The target was the nucleoside diphosphate kinase regulator from Solimonas.

Target sequence: MSRALRPAPPLLIERGQYERLRAVALAALDALPELAGTLLDEIERATLVGADALPADVVALGRAVRYQDEASGAIRSVRVVLPHEADPATQRISVLTPVGAALIGLREAQRMPWTLNGETRVLSVLRVGELS

Starting minibinder: VEDLDDFERDLAILTYLPASWGILQAAKRERDPEGKRALVALYLRRRRQFRERLRGYDSEVRRQQQRNFRRFDREIRRLAQ

Co-folded model of the target and the binder:
Amino acid sequence: MSRALRPAPPLLIERGQYERLRAVALAALDALPELAGTLLDEIERATLVGADALPADVVALGRAVRYQDEASGAIRSVRVVLPHEADPATQRISVLTPVGAALIGLREAQRMPWTLNGETRVLSVLRVGELS
Amino acid sequence: VEDLDDFERDLAILTYLPASWGILQAAKRERDPEGKRALVALYLRRRRQFRERLRGYDSEVRRQQQRNFRRFDREIRRLAQ
Repeated sequence: MSRALRPAPPLLIERGQYERLRAVALAALDALPELAGTLLDEIERATLVGADALPADVVALGRAVRYQDEASGAIRSVRVVLPHEADPATQRISVLTPVGAALIGLREAQRMPWTLNGETRVLSVLRVGELS
Repeated sequence: VEDLDDFERDLAILTYLPASWGILQAAKRERDPEGKRALVALYLRRRRQFRERLRGYDSEVRRQQQRNFRRFDREIRRLAQ
């Protein structure tokens, strides 16, 4: 409950992507209220920047991101995408998931609490952008 | 220590549901008849993949996912007419 006030890192979102994310979340409120509400809460606290002002190390739609689940130590590489673009076989996860909503707008080295089925975990952003 | 299979399973289920919803919304908005048919086909392909994935789950989980998809499946059938 109180973690949202204390640990939430600043978010950066490009203005056009913000509009798409907001439209998706509002459209999903009836069918997927918890996922949509989580996404709305995150994007509405973000600082919006212009297209040329989004740093390359910020998680954004379509960018590769490597993150660590600190509880298990597991490291995963994904792309956060819009819901219709999601494909688990190619590591593309919807922004309308707990992990996708938690990742969007974070910068490299930031840590973010997130929750799945009542279990709270912390993810760490290790790298944003193409990984080699 | 939580079983990683259960955690990953729950995350996978949450991936398919919003993805299917998203494909349905895209199909509803698509004005090109060929594009709309392609999106309906994509929805049905993902739905089959999910049903196949669910075969390893107990019947209560499968029934809950069938309930979660009932409205979406009905709407996609309307678009396919």

All structures and changes in binding described here were predicted by computation, and none was measured.

## Trial 1: Positions 7, 14 and 29

With the binder edits Phe7 to His, Leu14 to Phe and Arg29 to Tyr, predicted binding was weaker. In helix 1, Phe7 had rested against the target's Trp114, Leu116 and Arg121, and Leu14 against its Pro98, while Arg29 had no lasting partner. The variant could not be placed reliably on the target. Added polarity at 7 or bulk at 14 may have spoiled the fit. The starting sequence remained the working design.

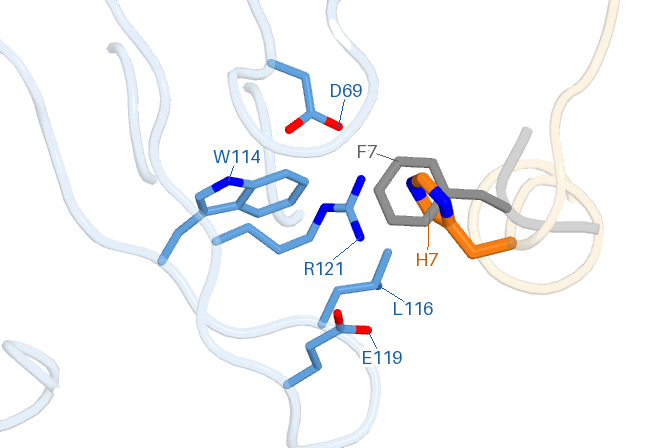
Binder Phe7 to His, with the old side chain gray, the new one orange, and target residues including Trp114, Leu116 and Arg121 blue. Dashes in these pictures mark polar contacts in a single prediction; only those that persist from model to model count as bonds in the text.

## Trial 2: Position 15

Predicted affinity rose with Thr15 to Asn. In the binder's first helix, threonine had touched target Pro88. Asparagine instead met the target's Ile93 and Thr97 and hydrogen-bonded to its Ser94 backbone. The longer amide side chain probably reached a backbone group that the hydroxyl could not. This became the working design.

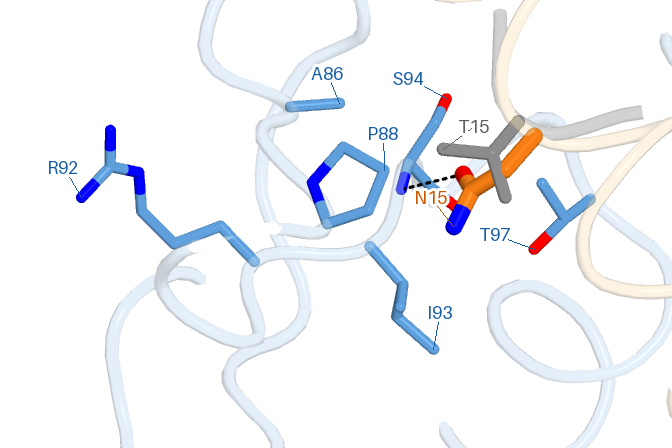
Binder Thr15 to Asn beside target Pro88, Ile93, Ser94 and Thr97.

## Trial 3: Positions 7, 16, 17 and 26

Phe7 to Tyr, Tyr16 to His, Leu17 to Asp and Ala26 to Leu together scored far below the working design and were dropped. Along helix 1, the original residues had met the target's Trp114 patch, Pro88, Leu32 and His84, respectively. No dependable bound arrangement emerged. Placing a charged aspartate against leucine was one plausible cost, although no edit was isolated.

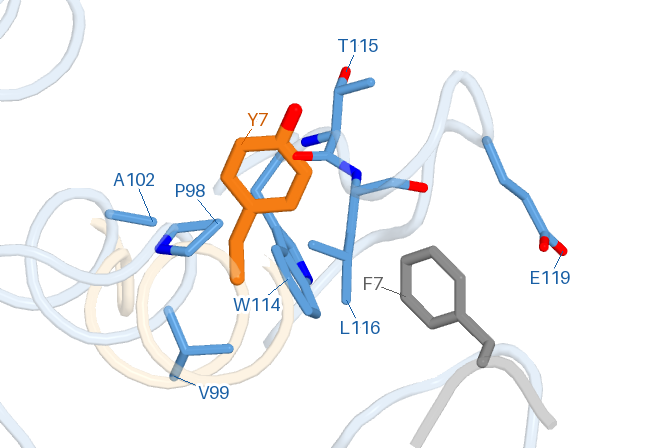
Binder Phe7 to Tyr, overlaid on the earlier design's pose, near target Trp114 and Leu116.

## Trial 4: Positions 26, 31 and 42

Ala26 to Leu, Arg31 to Pro and Leu42 to Arg left predicted binding about the same. Binder residue 26 still touched target His84, and loop residue 31 still lacked a regular partner. Arg42, in helix 2, gained a hydrogen bond to the His84 backbone, but the set brought no net benefit and was not kept.

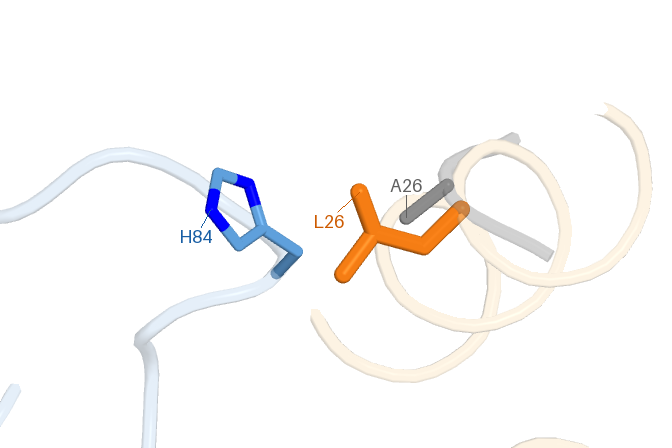
Binder Ala26 to Leu next to target His84.

## Trial 5: Positions 5, 21 and 46

The predicted effect of Asp5 to Met, Trp21 to Tyr and Arg46 to Leu was strongly negative. The binder's loop residue Asp5 had made no persistent contact, but its Trp21 had nestled among target Ala27, Ala28, Leu32, Pro83 and Leu96. Its Arg46 had formed a salt bridge with target Asp87 and a hydrogen bond to the Ala86 backbone. A smaller ring and a lost charge could each explain why the variant found no clear placement. It was discarded.

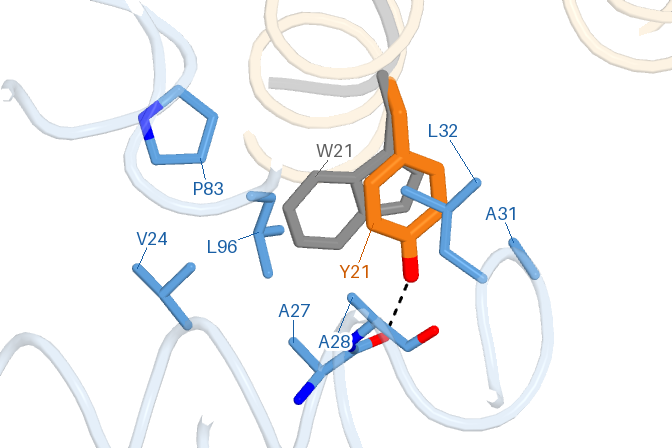
Binder Trp21 to Tyr among target Ala27, Ala28, Leu32, Pro83 and Leu96.

## Trial 6: Position 72

Predicted affinity fell with Phe72 to Met. From binder helix 3, the ring had leaned on target Ala31, whereas methionine held no consistent contact. A flexible chain apparently covered this small nonpolar spot less well, so Phe72 stayed.

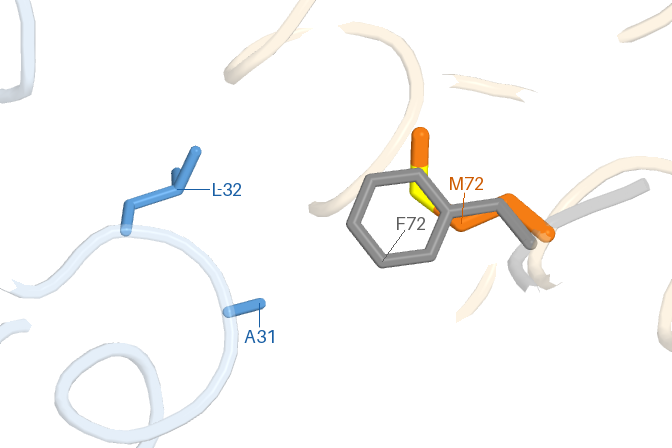
Binder Phe72 to Met opposite target Ala31 and Leu32.

## Trial 7: Position 15

Asn15 to Ser was predicted to be damaging. The binder gave up target Ile93, Thr97 and the Ser94 hydrogen bond, and serine touched Pro88 as threonine had. Both hydroxyl side chains thus seemed too short, and asparagine was retained.

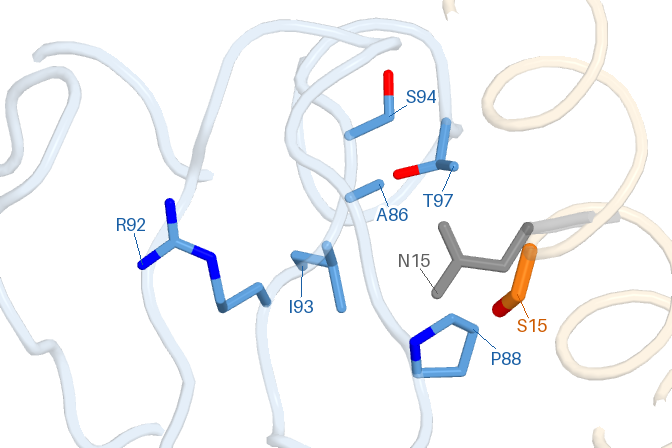
Binder Asn15 to Ser with target Pro88, Ile93, Ser94 and Thr97.

## Trial 8: Position 46

Arg46 to Pro made predicted binding much weaker and was rejected. Arginine had tied binder helix 2 to target Ala86 and Asp87, and the variant had no trustworthy docked position. Proline offers neither a charge nor a hydrogen-bond donor and also disrupts helices, so both contacts and fold may have suffered.

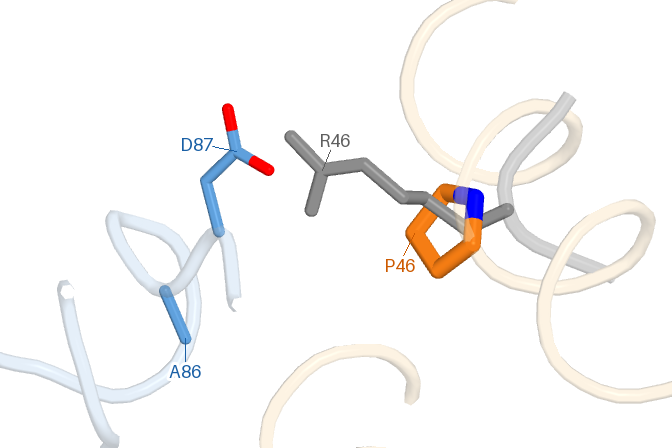
Binder Arg46 to Pro beside target Ala86 and Asp87.

## Trial 9: Positions 7, 26, 46 and 72

The combination of Phe7 to Asn, Ala26 to Val, Arg46 to Tyr and Phe72 to Ile scored below the working design. Asn7 kept only target Leu116, and Ile72 lost target Ala31. Tyr46 preserved the bond to the target's Ala86 backbone but not the Asp87 salt bridge. Val26 still met target His84, though binder Ile23 no longer did. Any of these losses could have contributed, and the edits were set aside.

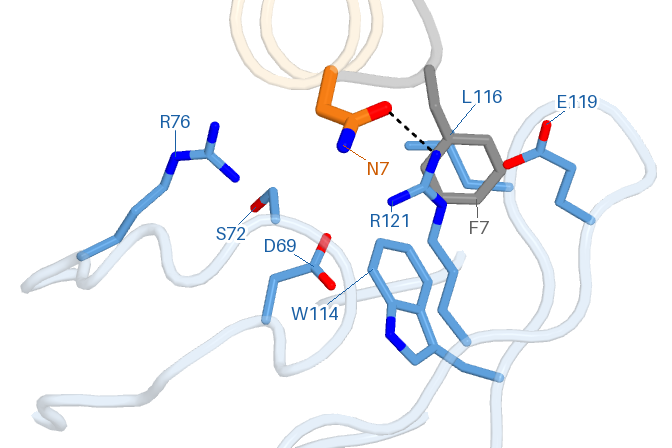
Binder Phe7 to Asn facing target Trp114, Leu116 and Arg121.

## Trial 10: Position 10

Asp10 to Ser was predicted to be tolerated, with no clear gain. Like aspartate, this helix 1 serine touched target Leu116 and hydrogen-bonded to target Asn117, suggesting that the charge was dispensable. Binder Asn15 lost its links to target Ser94 and Thr97, and the contacts did not explain why this cost so little. Asp10 stayed.

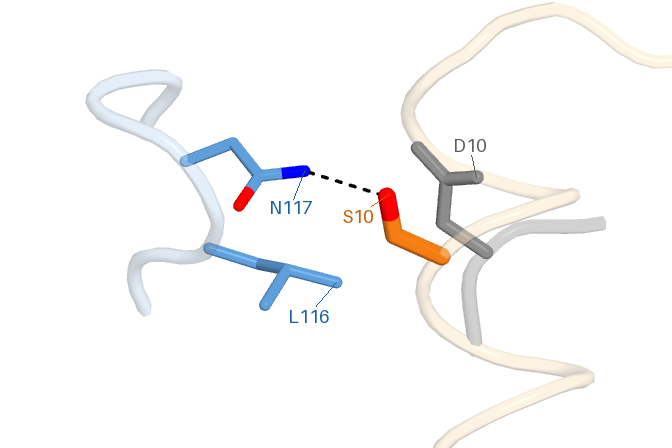
Binder Asp10 to Ser near target Leu116 and Asn117.

## Trial 11: Position 14

Predicted affinity held roughly level with Leu14 to Ile. The binder's leucine had by now been lying against target Pro98 and Leu116, and isoleucine added target Thr97. Either aliphatic shape appeared to suit this surface, and the working design kept leucine.

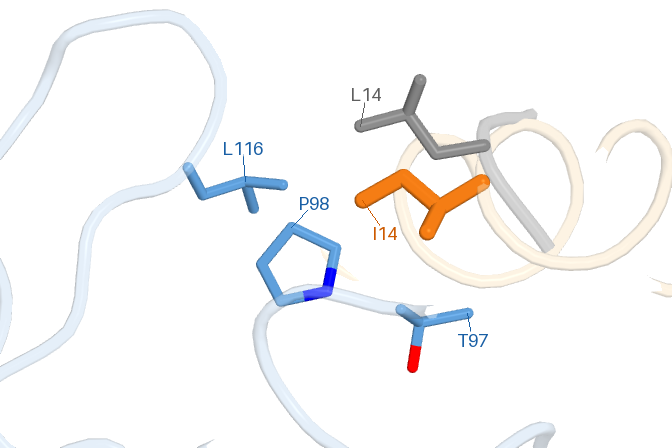
Binder Leu14 to Ile against target Thr97, Pro98 and Leu116.

## Trial 12: Positions 7, 17 and 71

After Phe7 to Met, Leu17 to Arg and Arg71 to Ser, predicted affinity fell sharply. Binder Phe7 had covered the target's Trp114 patch, Leu17 had met its Leu32, and Arg71 had paired with its Asp30. No convincing complex formed, and the edits were dropped. As in trial 3, a charge at nonpolar position 17 was a suspect, but so was the lost salt bridge.

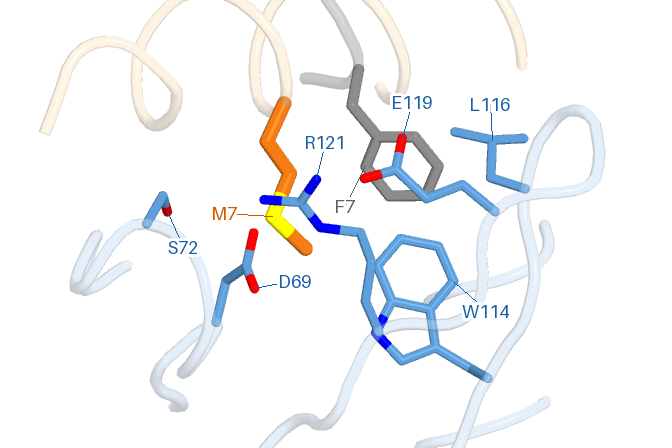
Binder Phe7 to Met, superimposed on the earlier design's pose, near target Trp114, Leu116 and Arg121.

## Trial 13: Positions 7, 18 and 21

Phe7 to Glu, Pro18 to Phe and Trp21 to Tyr were predicted to be severely damaging and were not adopted. Binder Pro18 had fitted against target Leu35, Ser94 and Leu96, sharing the last with binder Trp21. The variant's placement was uncertain. Charge at 7, crowding at 18 and reduced coverage at 21 were all possible causes.

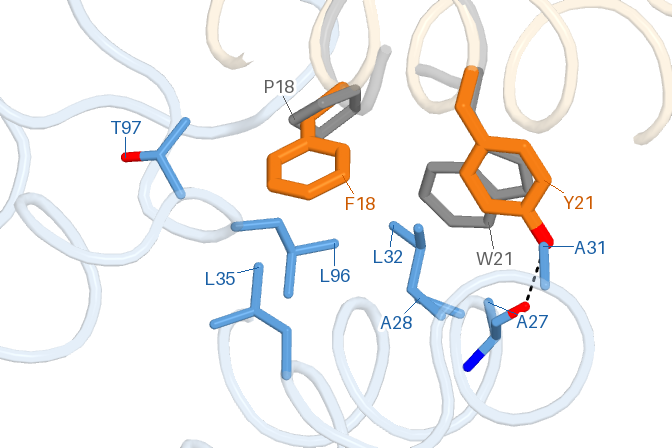
Binder Trp21 to Tyr and Pro18 to Phe amid target Ala28, Leu32, Leu35 and Leu96.

## Trial 14: Positions 7, 18, 44 and 49

Phe7 to Ile, Pro18 to Ala, Leu44 to Glu and Gln49 to Glu gave stronger predicted binding. Ile7 retained the target's Leu116 and Arg121 but lost its Trp114, and Ala18 retained only its Leu96. In helix 2, Glu44 had no regular partner, while Glu49 sat near the likewise negative target Asp87. Although binder Leu14 gained target Leu35, the contacts explained little. Replacing proline may have steadied helix 1, but this was not tested alone. All four edits entered the working design.

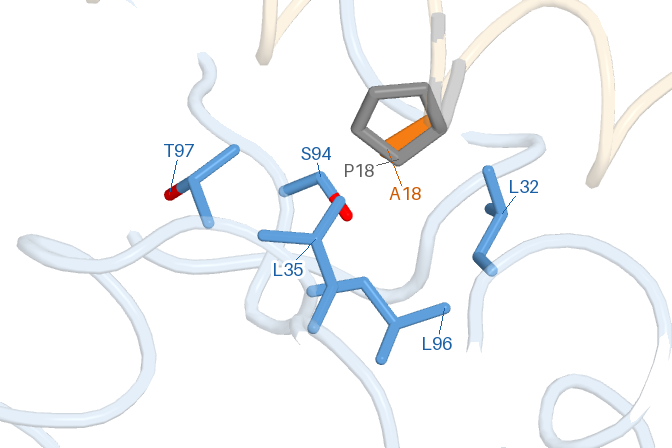
Binder Pro18 to Ala beside target Leu35, Ser94 and Leu96.

## Trial 15: Positions 42, 47 and 76

A variant with Leu42 to Arg, Arg47 to Met and Ile76 to Met scored above the working design and replaced it. Unlike leucine, Arg42 reached target His84, donating a hydrogen bond to its backbone. Positions 47 and 76 had no stable target contact before or after.

Elsewhere, binder Asp5 paired with target Arg121 and Ile7 regained target Trp114. However, binder Glu8 approached the like-charged target Asp69, Asp10 let go of target Leu116 and Asn117, and Leu14 left target Leu35. Arg42 had made the same bond without net benefit in trial 4, so it could not take sole credit.

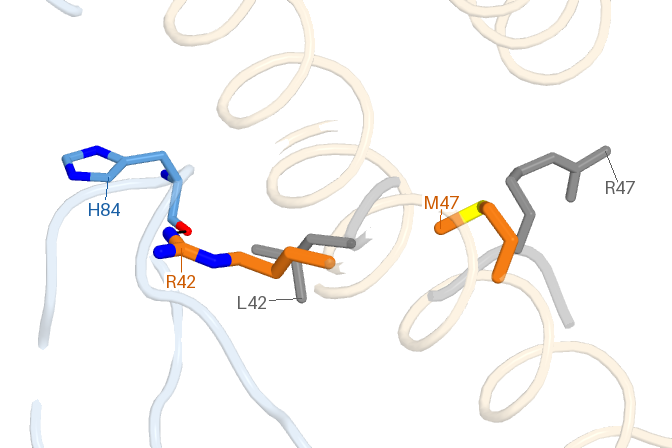
Binder Leu42 to Arg and Arg47 to Met with target His84.

## Trial 16: Positions 2, 65, 68 and 71

Glu2 to Asp, Gln65 to Thr, Asn68 to Leu and Arg71 to Glu had a negative predicted effect. Loop position 2 remained unengaged. The three helix 3 residues had grazed the target around Ala31 and Leu32, and their replacements did not. Binder Glu60 and Val61 also lost target Asn117, although Asp10 recovered it and Leu14 recovered target Leu35. Helix 3 may have sat less snugly, and the edits were abandoned.

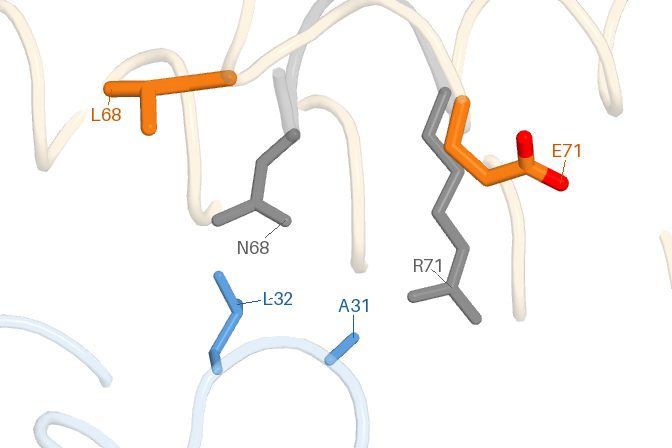
Binder Asn68 to Leu and Arg71 to Glu near target Ala31 and Leu32.

## Trial 17: Position 7

The predicted effect of Ile7 to Met was about neutral. Methionine kept target Trp114, Leu116 and Arg121 and added Glu119. Binder Asp10 regained target Leu116, while binder Asp5 came near the like-charged target Asp69. This tolerance suggested that the other edits drove the decline in trial 12, though the surrounding sequence had since changed. Isoleucine stayed.

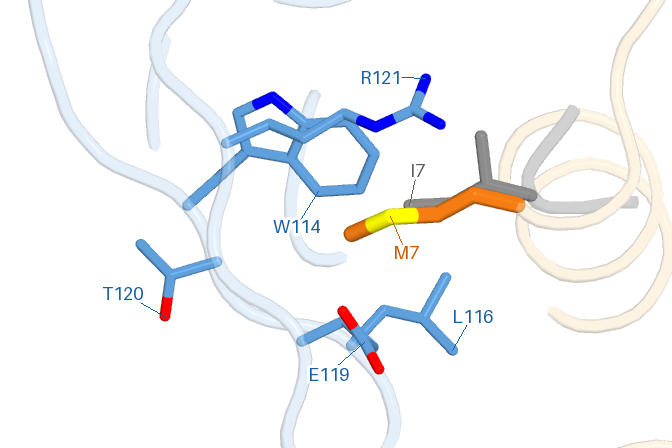
Binder Ile7 to Met against target Trp114, Leu116, Glu119 and Arg121.

## The design and its interface

The best design came from trial 15, with predicted binding far stronger than at the start and a confidently modelled interface. It carried Phe7 to Ile, Thr15 to Asn, Pro18 to Ala, Leu42 to Arg, Leu44 to Glu, Arg47 to Met, Gln49 to Glu and Ile76 to Met.

Final minibinder: VEDLDDIERDLAILNYLAASWGILQAAKRERDPEGKRALVARYERRMREFRERLRGYDSEVRRQQQRNFRRFDREMRRLAQ

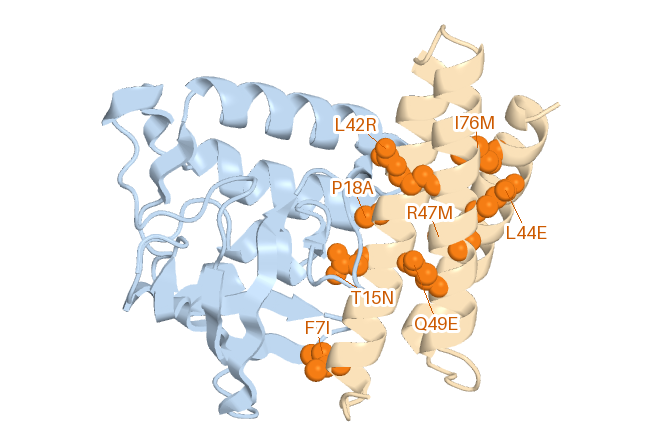
The final complex, with the target pale blue, the binder pale orange and side chains that differ from the start as orange spheres.

The predictions favored a largely nonpolar face on binder helix 1. Ile or Met at 7, Leu11, and Leu or Ile at 14 covered the target around Pro98, Trp114 and Leu116. Binder Leu17, a small residue at 18 and Trp21 covered the region around target Leu32 and Leu96, supported by Phe72 from helix 3.

They also favored polar side chains with enough reach: binder Asn15 for the target's Ser94 backbone, Arg46 for its Ala86 and Asp87, and possibly Arg42 for its His84 backbone.

Single edits argued against Ser or Thr at 15, Pro at 46 and Met at 72. Less certainly, because the evidence came from combined edits, the predictions favored avoiding polar residues at 7, charge at 17, bulk at 18, a smaller ring at 21 and the loss of helix 3's light contacts.